This stretch of a bacterial protein's surface poses a mixed chemical problem. Exposed tryptophans and prolines invite greasy, flat side chains, while charged residues and open loop backbone sit among them and ask for polar partners. A binder has to serve both at once. The target is a CoA-binding protein from Actinomycetes, perhaps one domain of it, and the binder is a nanobody, a single antibody domain that makes contact mostly through its three CDR loops. The structures here are computed models, and whether a change helps, hurts or leaves binding alone is likewise a computed judgment, not a measurement.

The target sequence: MIFSDPASVAVVGASDDPAKWGHWLARGALTGRDRRAVHLVNRGGGSVLSHPTVRSLSELAEAPELVVLAVPAAHVPAVVDEALAVGVRGFVGIPSGIDDRVIGRIREAGARLLGPNCLGVFDAATS
The starting nanobody: EVQLVESGGGVVQPGGSLRLSCVASRITLSFSLIAWYRQTPGNQRDWLATIFPYDYTEYADSVKGRFTVSRDNAKNTVYLQMNSLRPEDTALYYCRDSSIDYWGQGTLVTVSS

The two are predicted to dock like this:
């Protein structure tokens, strides 16, 4: 299944700060980089965990199969809109960053928001 | 308006134990990612441990096996249990949530004979 074993994943909100979800989600995604393409997205640019970043999803040559939403809740709607525009059809969010408006927006676009949780990305990366 | 307050610091002998508390106002810690740091004078803050929702935890190698982070959702509190304390654990200890851009005053732990 495409979203249980995606060929490409983008972590939006990747960070070197261990107090942030973006740090641990990026670490988890990178452990799987020999099995799938892993992109780290950070609006500030530079590198995260010594891995290069892009500033936005539109900088990627192809739409990732899965986007991990690791940005503050206030930024989630804009990131979802950008992801949908480039053709992303699968999303994973952190528990505090996903509300009914975001869920509805994703579903109205014909895309999927994966439950159970963002920690499933960690588990997939270890396999 | 969000506040995380550290407490429970004190003076303890080498080999002793201490439990620090991190109490929040204006946020629910059960869905938060909370990290503990410590700082000695003249040095950067060192990351020690992180607790995630659903009780996942990660530890820095320097404290793994001696420190345990836990959460009590009923009290909206995260704890750092510190066992087998050493003189090099003497520091100012902080907790932090991903939404906070500042450091509080912390709680001082002194390990000396």
């Amino acid at each position: 299944m495409i979203f249980s074993d995606p060929a490409s994943v983008a972590v939006v909100g990747a960070s070197d700060d261990p107090a942030k979800w973006g740090h641990w989600l990026a670490r988890g995604a990178l452990t799987g980089r020999d099995r799938r393409a892993v992109h780290l997205v950070n609006r500030g640019g530079g590198s995260v965990l010594s891995h290069p970043t892009v500033r936005s999803l539109s900088e990627l040559a192809e739409a990732p199969e899965l986007v991990v939403l690791a940005v503050p809740a206030a930024h989630v709607p804009a990131v979802v809109d950008e992801a949908l525009a480039v053709g992303v059809r699968g999303f994973v969010g952190i528990p505090s960053g996903i509300d009914d408006r975001v869920i509805g927006r994703i579903r109205e676009a014909g895309a999927r928001l994966l439950g159970p949780n963002c920690l499933g990305v960690f588990d997939a990366a270890t396999s | 308006e969000v506040q995380l307050v550290e407490s429970g610091g004190g003076v303890v002998q080498p080999g002793g134990s201490l439990r620090l508390s991190c109490v929040a106002s204006r946020i629910t810690l059960s869905f938060s990612l909370i990290a503990w740091y410590r700082q000695t004078p003249g040095n950067q803050r060192d990351w020690l441990a992180t607790i995630f929702p659903y009780d996942y935890t990660e530890y820095a190698d320097s404290v793994k096996g001696r420190f345990t982070v836990s959460r009590d959702n009923a009290k909206n509190t995260v704890y750092l249990q510190m066992n087998s304390l050493r003189p090099e654990d003497t520091a100012l200890y902080y907790c932090r949530d991903s939404s906070i851009d500042y450091w509080g005053q912390g709680t001082l732990v002194t390990v000396s004979s």

Numbering runs sequentially along each chain, so it doesn't follow antibody conventions. On the target, W21, W24 and P116 lie in helices, and D17, P18, A19, K20, P95 and S127 in loops. In the starting model the binder's CDR2 does much of the work: F52 lies against the target's W21 and W24, P53 against W21, E58 against W24, and T50 hydrogen-bonds to the backbone of P18. Binder residues L33 and A35 in CDR1 and W47 in the framework add greasy contact nearby. Each trial below is compared with the parent, the best design so far.

In trial 1 the binder is changed by Y54→L and Y56→N, both in CDR2. What follows for binding is a large predicted impairment, and the parent stays. Both tyrosines rest on the target's L119 in the parent. The variant yields no reliable pose, so the new contacts are unknown. Losing two aromatic rings at once may cost too much greasy surface, but the pair doesn't show which loss matters.

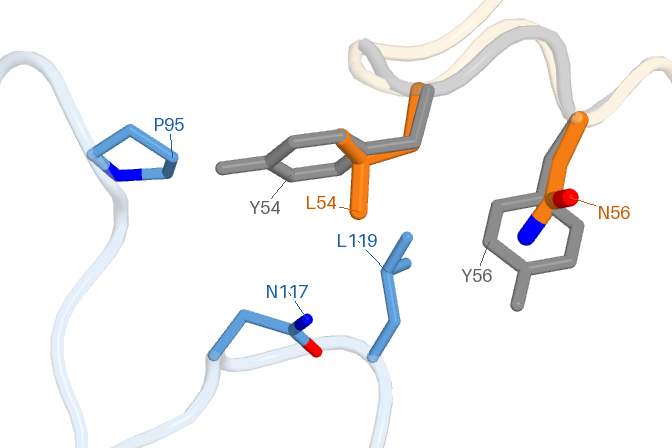
Close-up of Y54→L and Y56→N, laid onto the earlier design's pose, with old side chains gray, new ones orange and the target's P95, N117 and L119 blue. Only one of the repeated predictions is pictured each time, with dashes for its possible hydrogen bonds; a bond that most other predictions lack is treated as absent in the text.

Trial 2 takes Y54 alone. With Y54→H, the association of this binder with the target seems to hold, by prediction, and the parent is kept. The tyrosine's contact with the target's L119 disappears, and the histidine finds no lasting partner. The likely inference is that this contact contributes little.

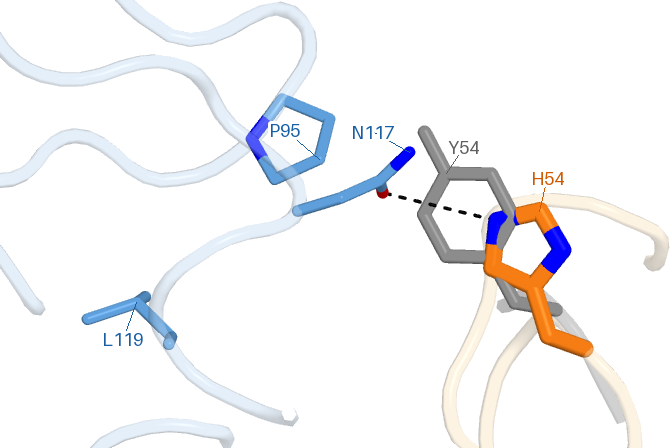
Close-up of Y54→H, with the target's P95, N117 and L119.

Trial 3 moves to the far end of CDR2. The E58→K variant's predicted grip on the target is tighter than before, and it becomes the new parent. Both side chains lie against the target's W24, so the gain isn't a new partner at this position. A positive charge generally sits better against an aromatic ring than a negative one, which may be the reason. The pose also shifts: T50 now touches the target's A19, F52 reaches K20 and Y54 meets P116, while L33 leaves A19.

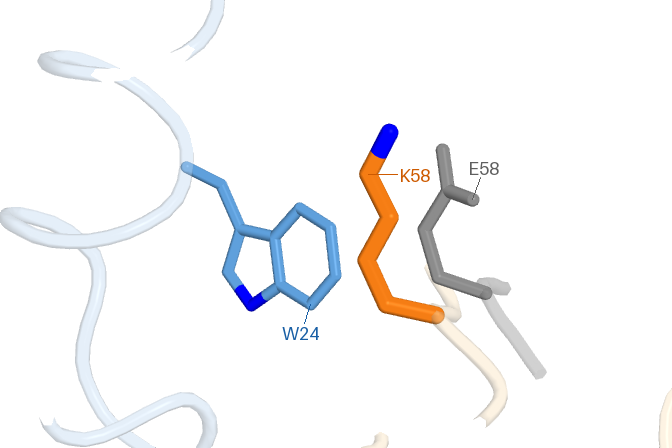
Close-up of E58→K, with the target's W24.

In trial 4 the binder is changed by F52→K in CDR2 and R96→K in CDR3. What follows for binding is a large predicted impairment, and the parent stays. There, F52 lies against the target's K20, W21 and W24, and R96 forms a salt bridge with D17. The variant has no dependable pose. A charged chain is a poor replacement for a ring between tryptophans, and it would also bring positive charge near K20. R96→K keeps its charge, but its share of the loss can't be separated.

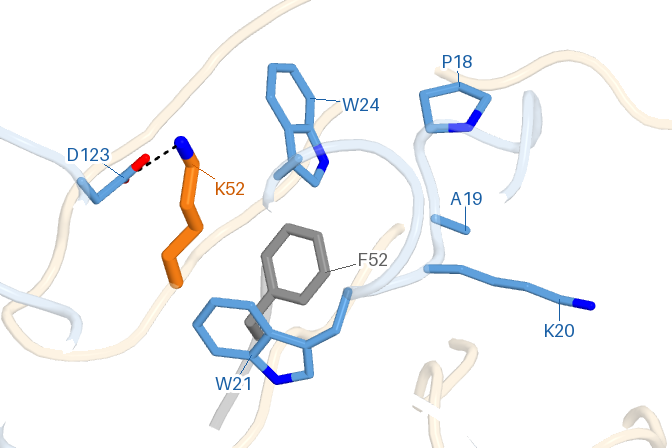
Close-up of F52→K, with the target's P18, A19, K20, W21, W24 and D123.

Trial 5 turns to CDR1. With F31→Y, the association of this binder with the target seems to hold in the model, and the parent is retained. Neither the phenylalanine nor the tyrosine has a steady contact with the target, so an added hydroxyl has little to alter.

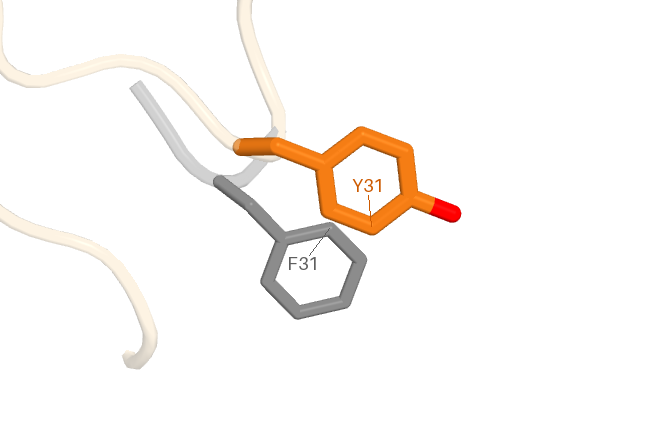
Close-up of F31→Y, where no target residue is close enough to be drawn.

Trial 6 pairs F52→M with R96→Y. This variant's predicted grip on the target is much looser than before, and the parent stays. M52 keeps the target's W24 and picks up F122, but gives up K20 and W21. Y96 touches A19 in place of the salt bridge with D17. The pose shifts, and W47 slides from W24 to A19. Both an aromatic ring and a charge are gone, and either could account for the loss.

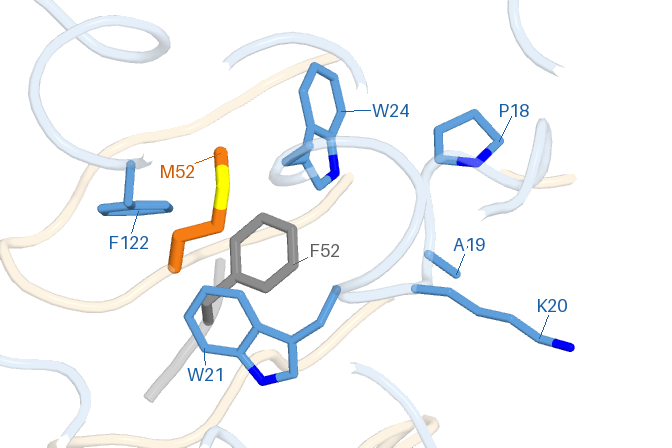
Close-up of F52→M, with the target's P18, A19, K20, W21, W24 and F122.

In trial 7 the binder is changed by P53→R and Y54→H, neighbors in CDR2. What follows for binding is a large predicted impairment, and the parent is kept. P53 had rested on the target's W21; R53 instead hydrogen-bonds to S96, at both its backbone and its side chain. H54 has no steady contact, and L33 loses K20 and W21. K58 gains hydrogen bonds to the backbone of A124 and A125. New polar contacts evidently don't make up for the greasy ones lost. Since Y54→H alone was neutral in the starting design, suspicion falls on P53→R, without proof.

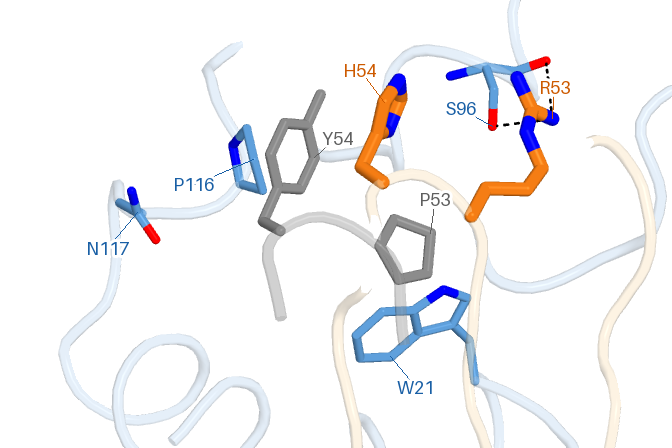
Close-up of P53→R and Y54→H, with the target's W21, S96, P116 and N117.

Trial 8 makes two changes in CDR1. With S30→R and L33→I, the association of this binder with the target seems to improve, by prediction, and this version becomes the new parent. The contacts don't explain why. Position 30 has no steady partner before or after, and I33 only grazes the target's A19, where L33 had lain against K20 and W21. Y54 also leaves P116. An added positive charge might help at longer range, but nothing here divides the credit between the two changes.

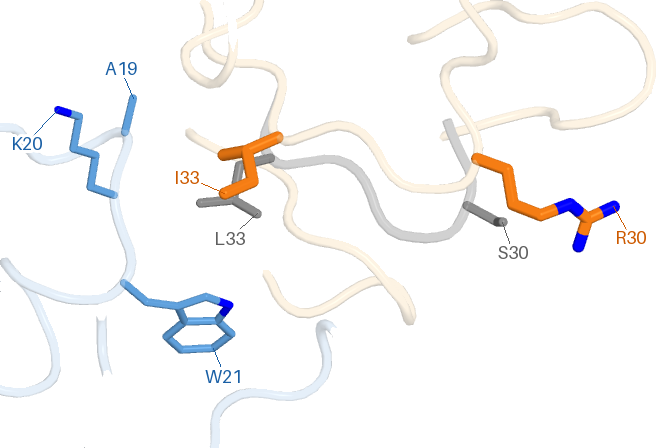
Close-up of S30→R and L33→I, with the target's A19, K20 and W21.

Trial 9 puts longer, charged side chains at two small polar positions. The T50→K, S98→R variant's predicted grip on the target is much looser than before, so the parent stays. In the parent, T50 hydrogen-bonds to the backbone of the target's P18, and S98, in CDR3, to that of A19; both also touch A19. The variant has no trustworthy pose. The added bulk probably doesn't fit where small side chains sit close, though the blame can't be shared out.

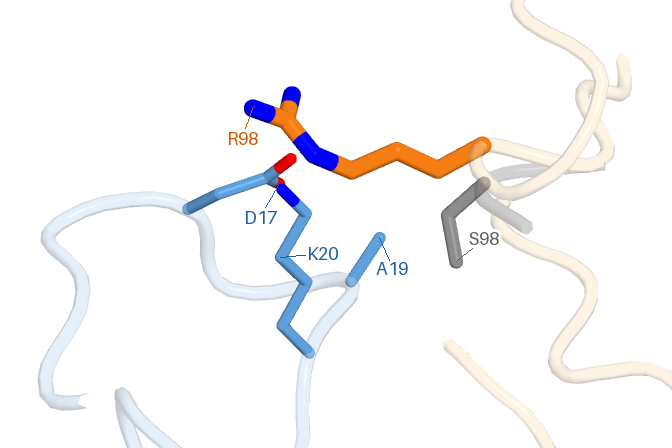
Close-up of S98→R, laid onto the earlier design's pose, with the target's D17, A19 and K20.

In trial 10 the binder is changed by Y54→N and Y56→A. What follows for binding is a plain predicted impairment, and the parent is kept. Y54 had rested on the target's P95, and Y56 on both W21 and P95. N54 and A56 now touch only W21, and F52 loses A19. Smaller side chains cover less of this greasy patch, which may be the cause.

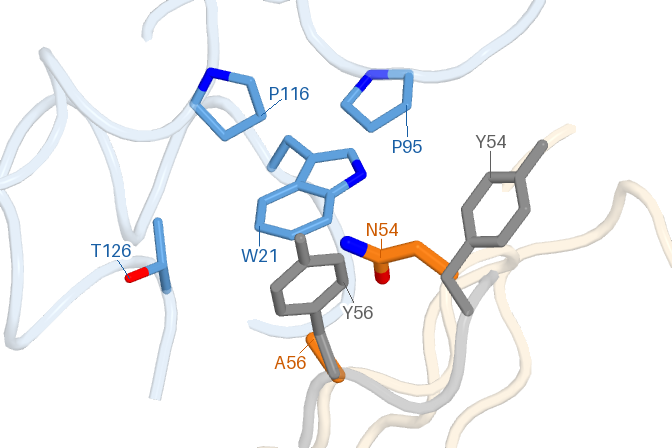
Close-up of Y54→N and Y56→A, with the target's W21, P95, P116 and T126.

Trial 11 strips position 54 bare. With Y54→G, the association of this binder with the target seems to hold, again by prediction, and the parent stays. The contact with the target's P95 goes, while K58 gains a hydrogen bond to the backbone of A125. The tyrosine's side chain appears to be dispensable.

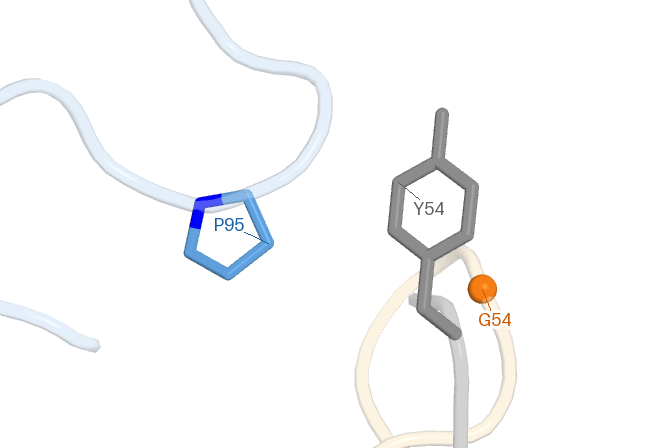
Close-up of Y54→G, with the target's P95.

Trial 12 returns to CDR1. The I33→F variant's predicted grip on the target is much looser than before, and the parent stays. This happens even though F33 meets the target's W21 and I94, where I33 only grazed A19. P53 also reaches I94 and Y54 reaches P116, but F52 loses A19. Perhaps the larger ring crowds its surroundings; the contact gains alone would suggest the opposite result.

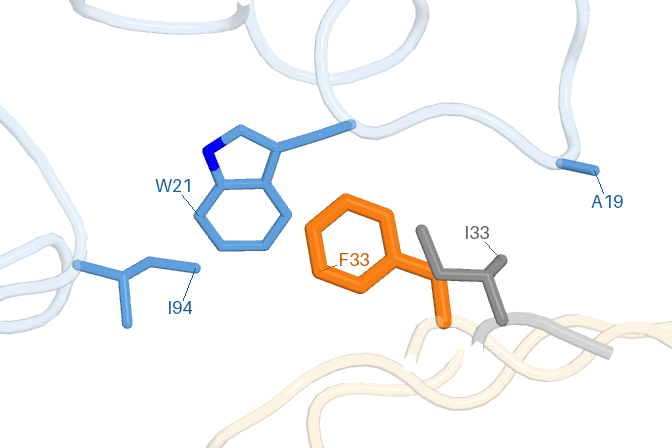
Close-up of I33→F, with the target's A19, W21 and I94.

In trial 13 the binder is changed by F52→W and S98→R. What follows for binding is a large predicted impairment, and the parent is kept. F52 touches the target's A19, K20, W21 and W24 there, and S98 holds the backbone of A19. No pose of the variant can be relied on. Both replacements are bulkier, so crowding is a fair guess, but not one that can be pinned on either.

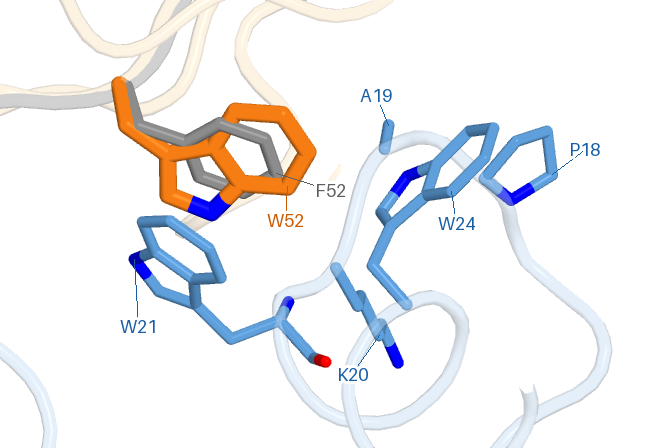
Close-up of F52→W, laid onto the earlier design's pose, with the target's P18, A19, K20, W21 and W24.

Trial 14 tests position 52 on its own. With F52→Y, the association of this binder with the target seems to deteriorate badly, by prediction, and the parent stays. The two side chains differ by a single hydroxyl, yet the variant gives no firm pose. The extra polar group is probably unwelcome where F52 lies against the target's W21 and W24.

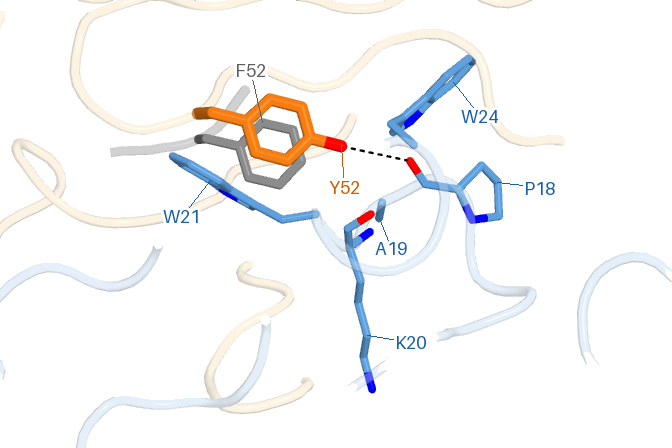
Close-up of F52→Y, with the target's P18, A19, K20, W21 and W24.

Trial 15 combines Y56→A with K58→E. This variant's predicted grip on the target is much looser than before, and the parent is retained. E58 still touches the target's W24 and gains a salt bridge with R27 and a hydrogen bond to H23. A56, however, leaves W21 and P95 for W24, the pose shifts, and W47 loses W24. The new charge pairing doesn't compensate, and the two changes can't be told apart.

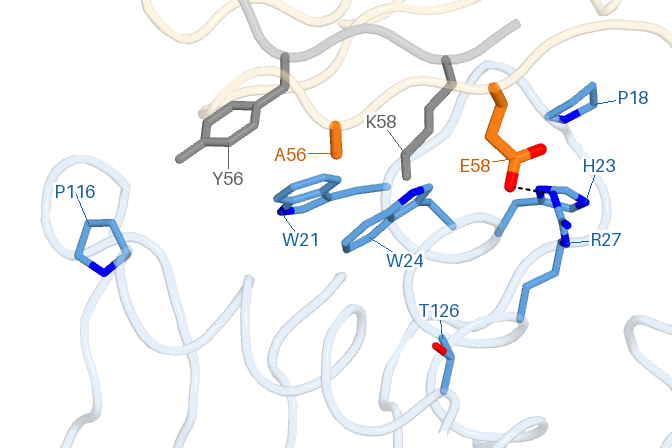
Close-up of Y56→A and K58→E, with the target's P18, W21, H23, W24, R27, P116 and T126.

In trial 16 the binder is changed by T50→N. What follows for binding is a large predicted impairment, and the parent stays. N50 keeps both the hydrogen bond to the backbone of the target's P18 and the contact with A19, so its own contacts don't explain the drop. The pose does shift: F52 loses A19, Y54 meets P116 and Y56 meets L119.

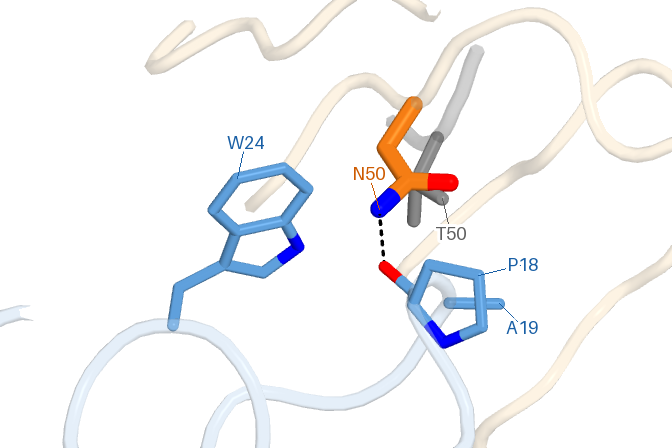
Close-up of T50→N, with the target's P18, A19 and W24.

Trial 17 isolates R96→Y. With this change, the association of the binder with the target seems to deteriorate plainly in the model, and the parent is kept. The salt bridge with the target's D17 is replaced by contact with A19, and F52 loses its own hold on A19. An uncharged ring can't pair with an acid as arginine does, which likely accounts for the loss.

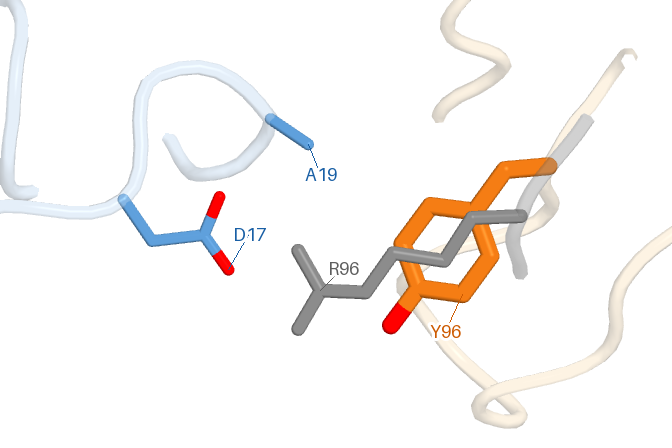
Close-up of R96→Y, with the target's D17 and A19.

Trial 18 joins I33→L with K58→E. The variant's predicted grip on the target is much looser than before, and the parent stays. L33 regains the target's K20 and W21, and E58 keeps W24 while forming a salt bridge with R27. Yet the pose shifts, F52 loses A19, and Y56 trades W21 for L119. As before, the acid's new partner doesn't rescue the design, though the pair leaves the blame shared.

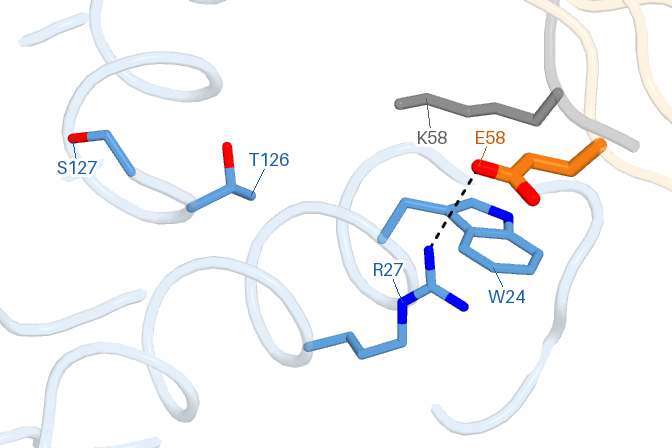
Close-up of K58→E, with the target's W24, R27, T126 and S127.

The best design overall is therefore the one from trial 8, carrying S30→R, L33→I and E58→K. Its binding is predicted to be far better than the starting nanobody's, with moderate confidence in the modelled interface.

The final nanobody: EVQLVESGGGVVQPGGSLRLSCVASRITLRFSIIAWYRQTPGNQRDWLATIFPYDYTKYADSVKGRFTVSRDNAKNTVYLQMNSLRPEDTALYYCRDSSIDYWGQGTLVTVSS

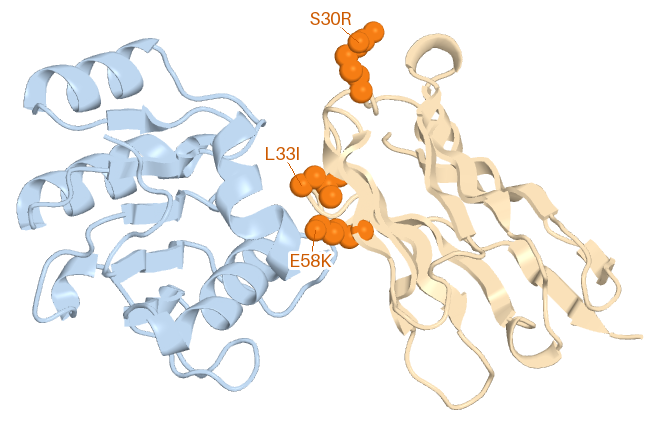
The whole final complex, with the target pale blue, the binder pale orange and the side chains that differ from the start shown as orange spheres.

What this target wants, as far as the predictions go, is a phenylalanine at binder position 52, set against the target's W21 and W24. Tyrosine alone fails badly there, and lysine, methionine and tryptophan fail in company with other changes. Position 58 favors lysine over glutamate against W24, and a salt bridge to R27 is no sign that an acid will do. Position 96 favors arginine, paired with D17; tyrosine is worse, and lysine remains unresolved. Position 50 favors threonine, since even asparagine, with the same contacts, is predicted to do much worse. Serine at 98 looks worth keeping small, though arginine was tried only alongside other changes.

Position 54 is forgiving: histidine and glycine each cost nothing noticeable. Y56 seems more useful, but it was never changed alone. At 33, isoleucine is preferred to phenylalanine, while its advantage over leucine is tangled up with other changes, as is the value of arginine at 30. The predictions favor keeping the flat, greasy center and its charged rim, and avoiding bulk or new polar groups in that center. They also warn against judging a change by the contacts it gains, because several variants gain contacts and still lose ground.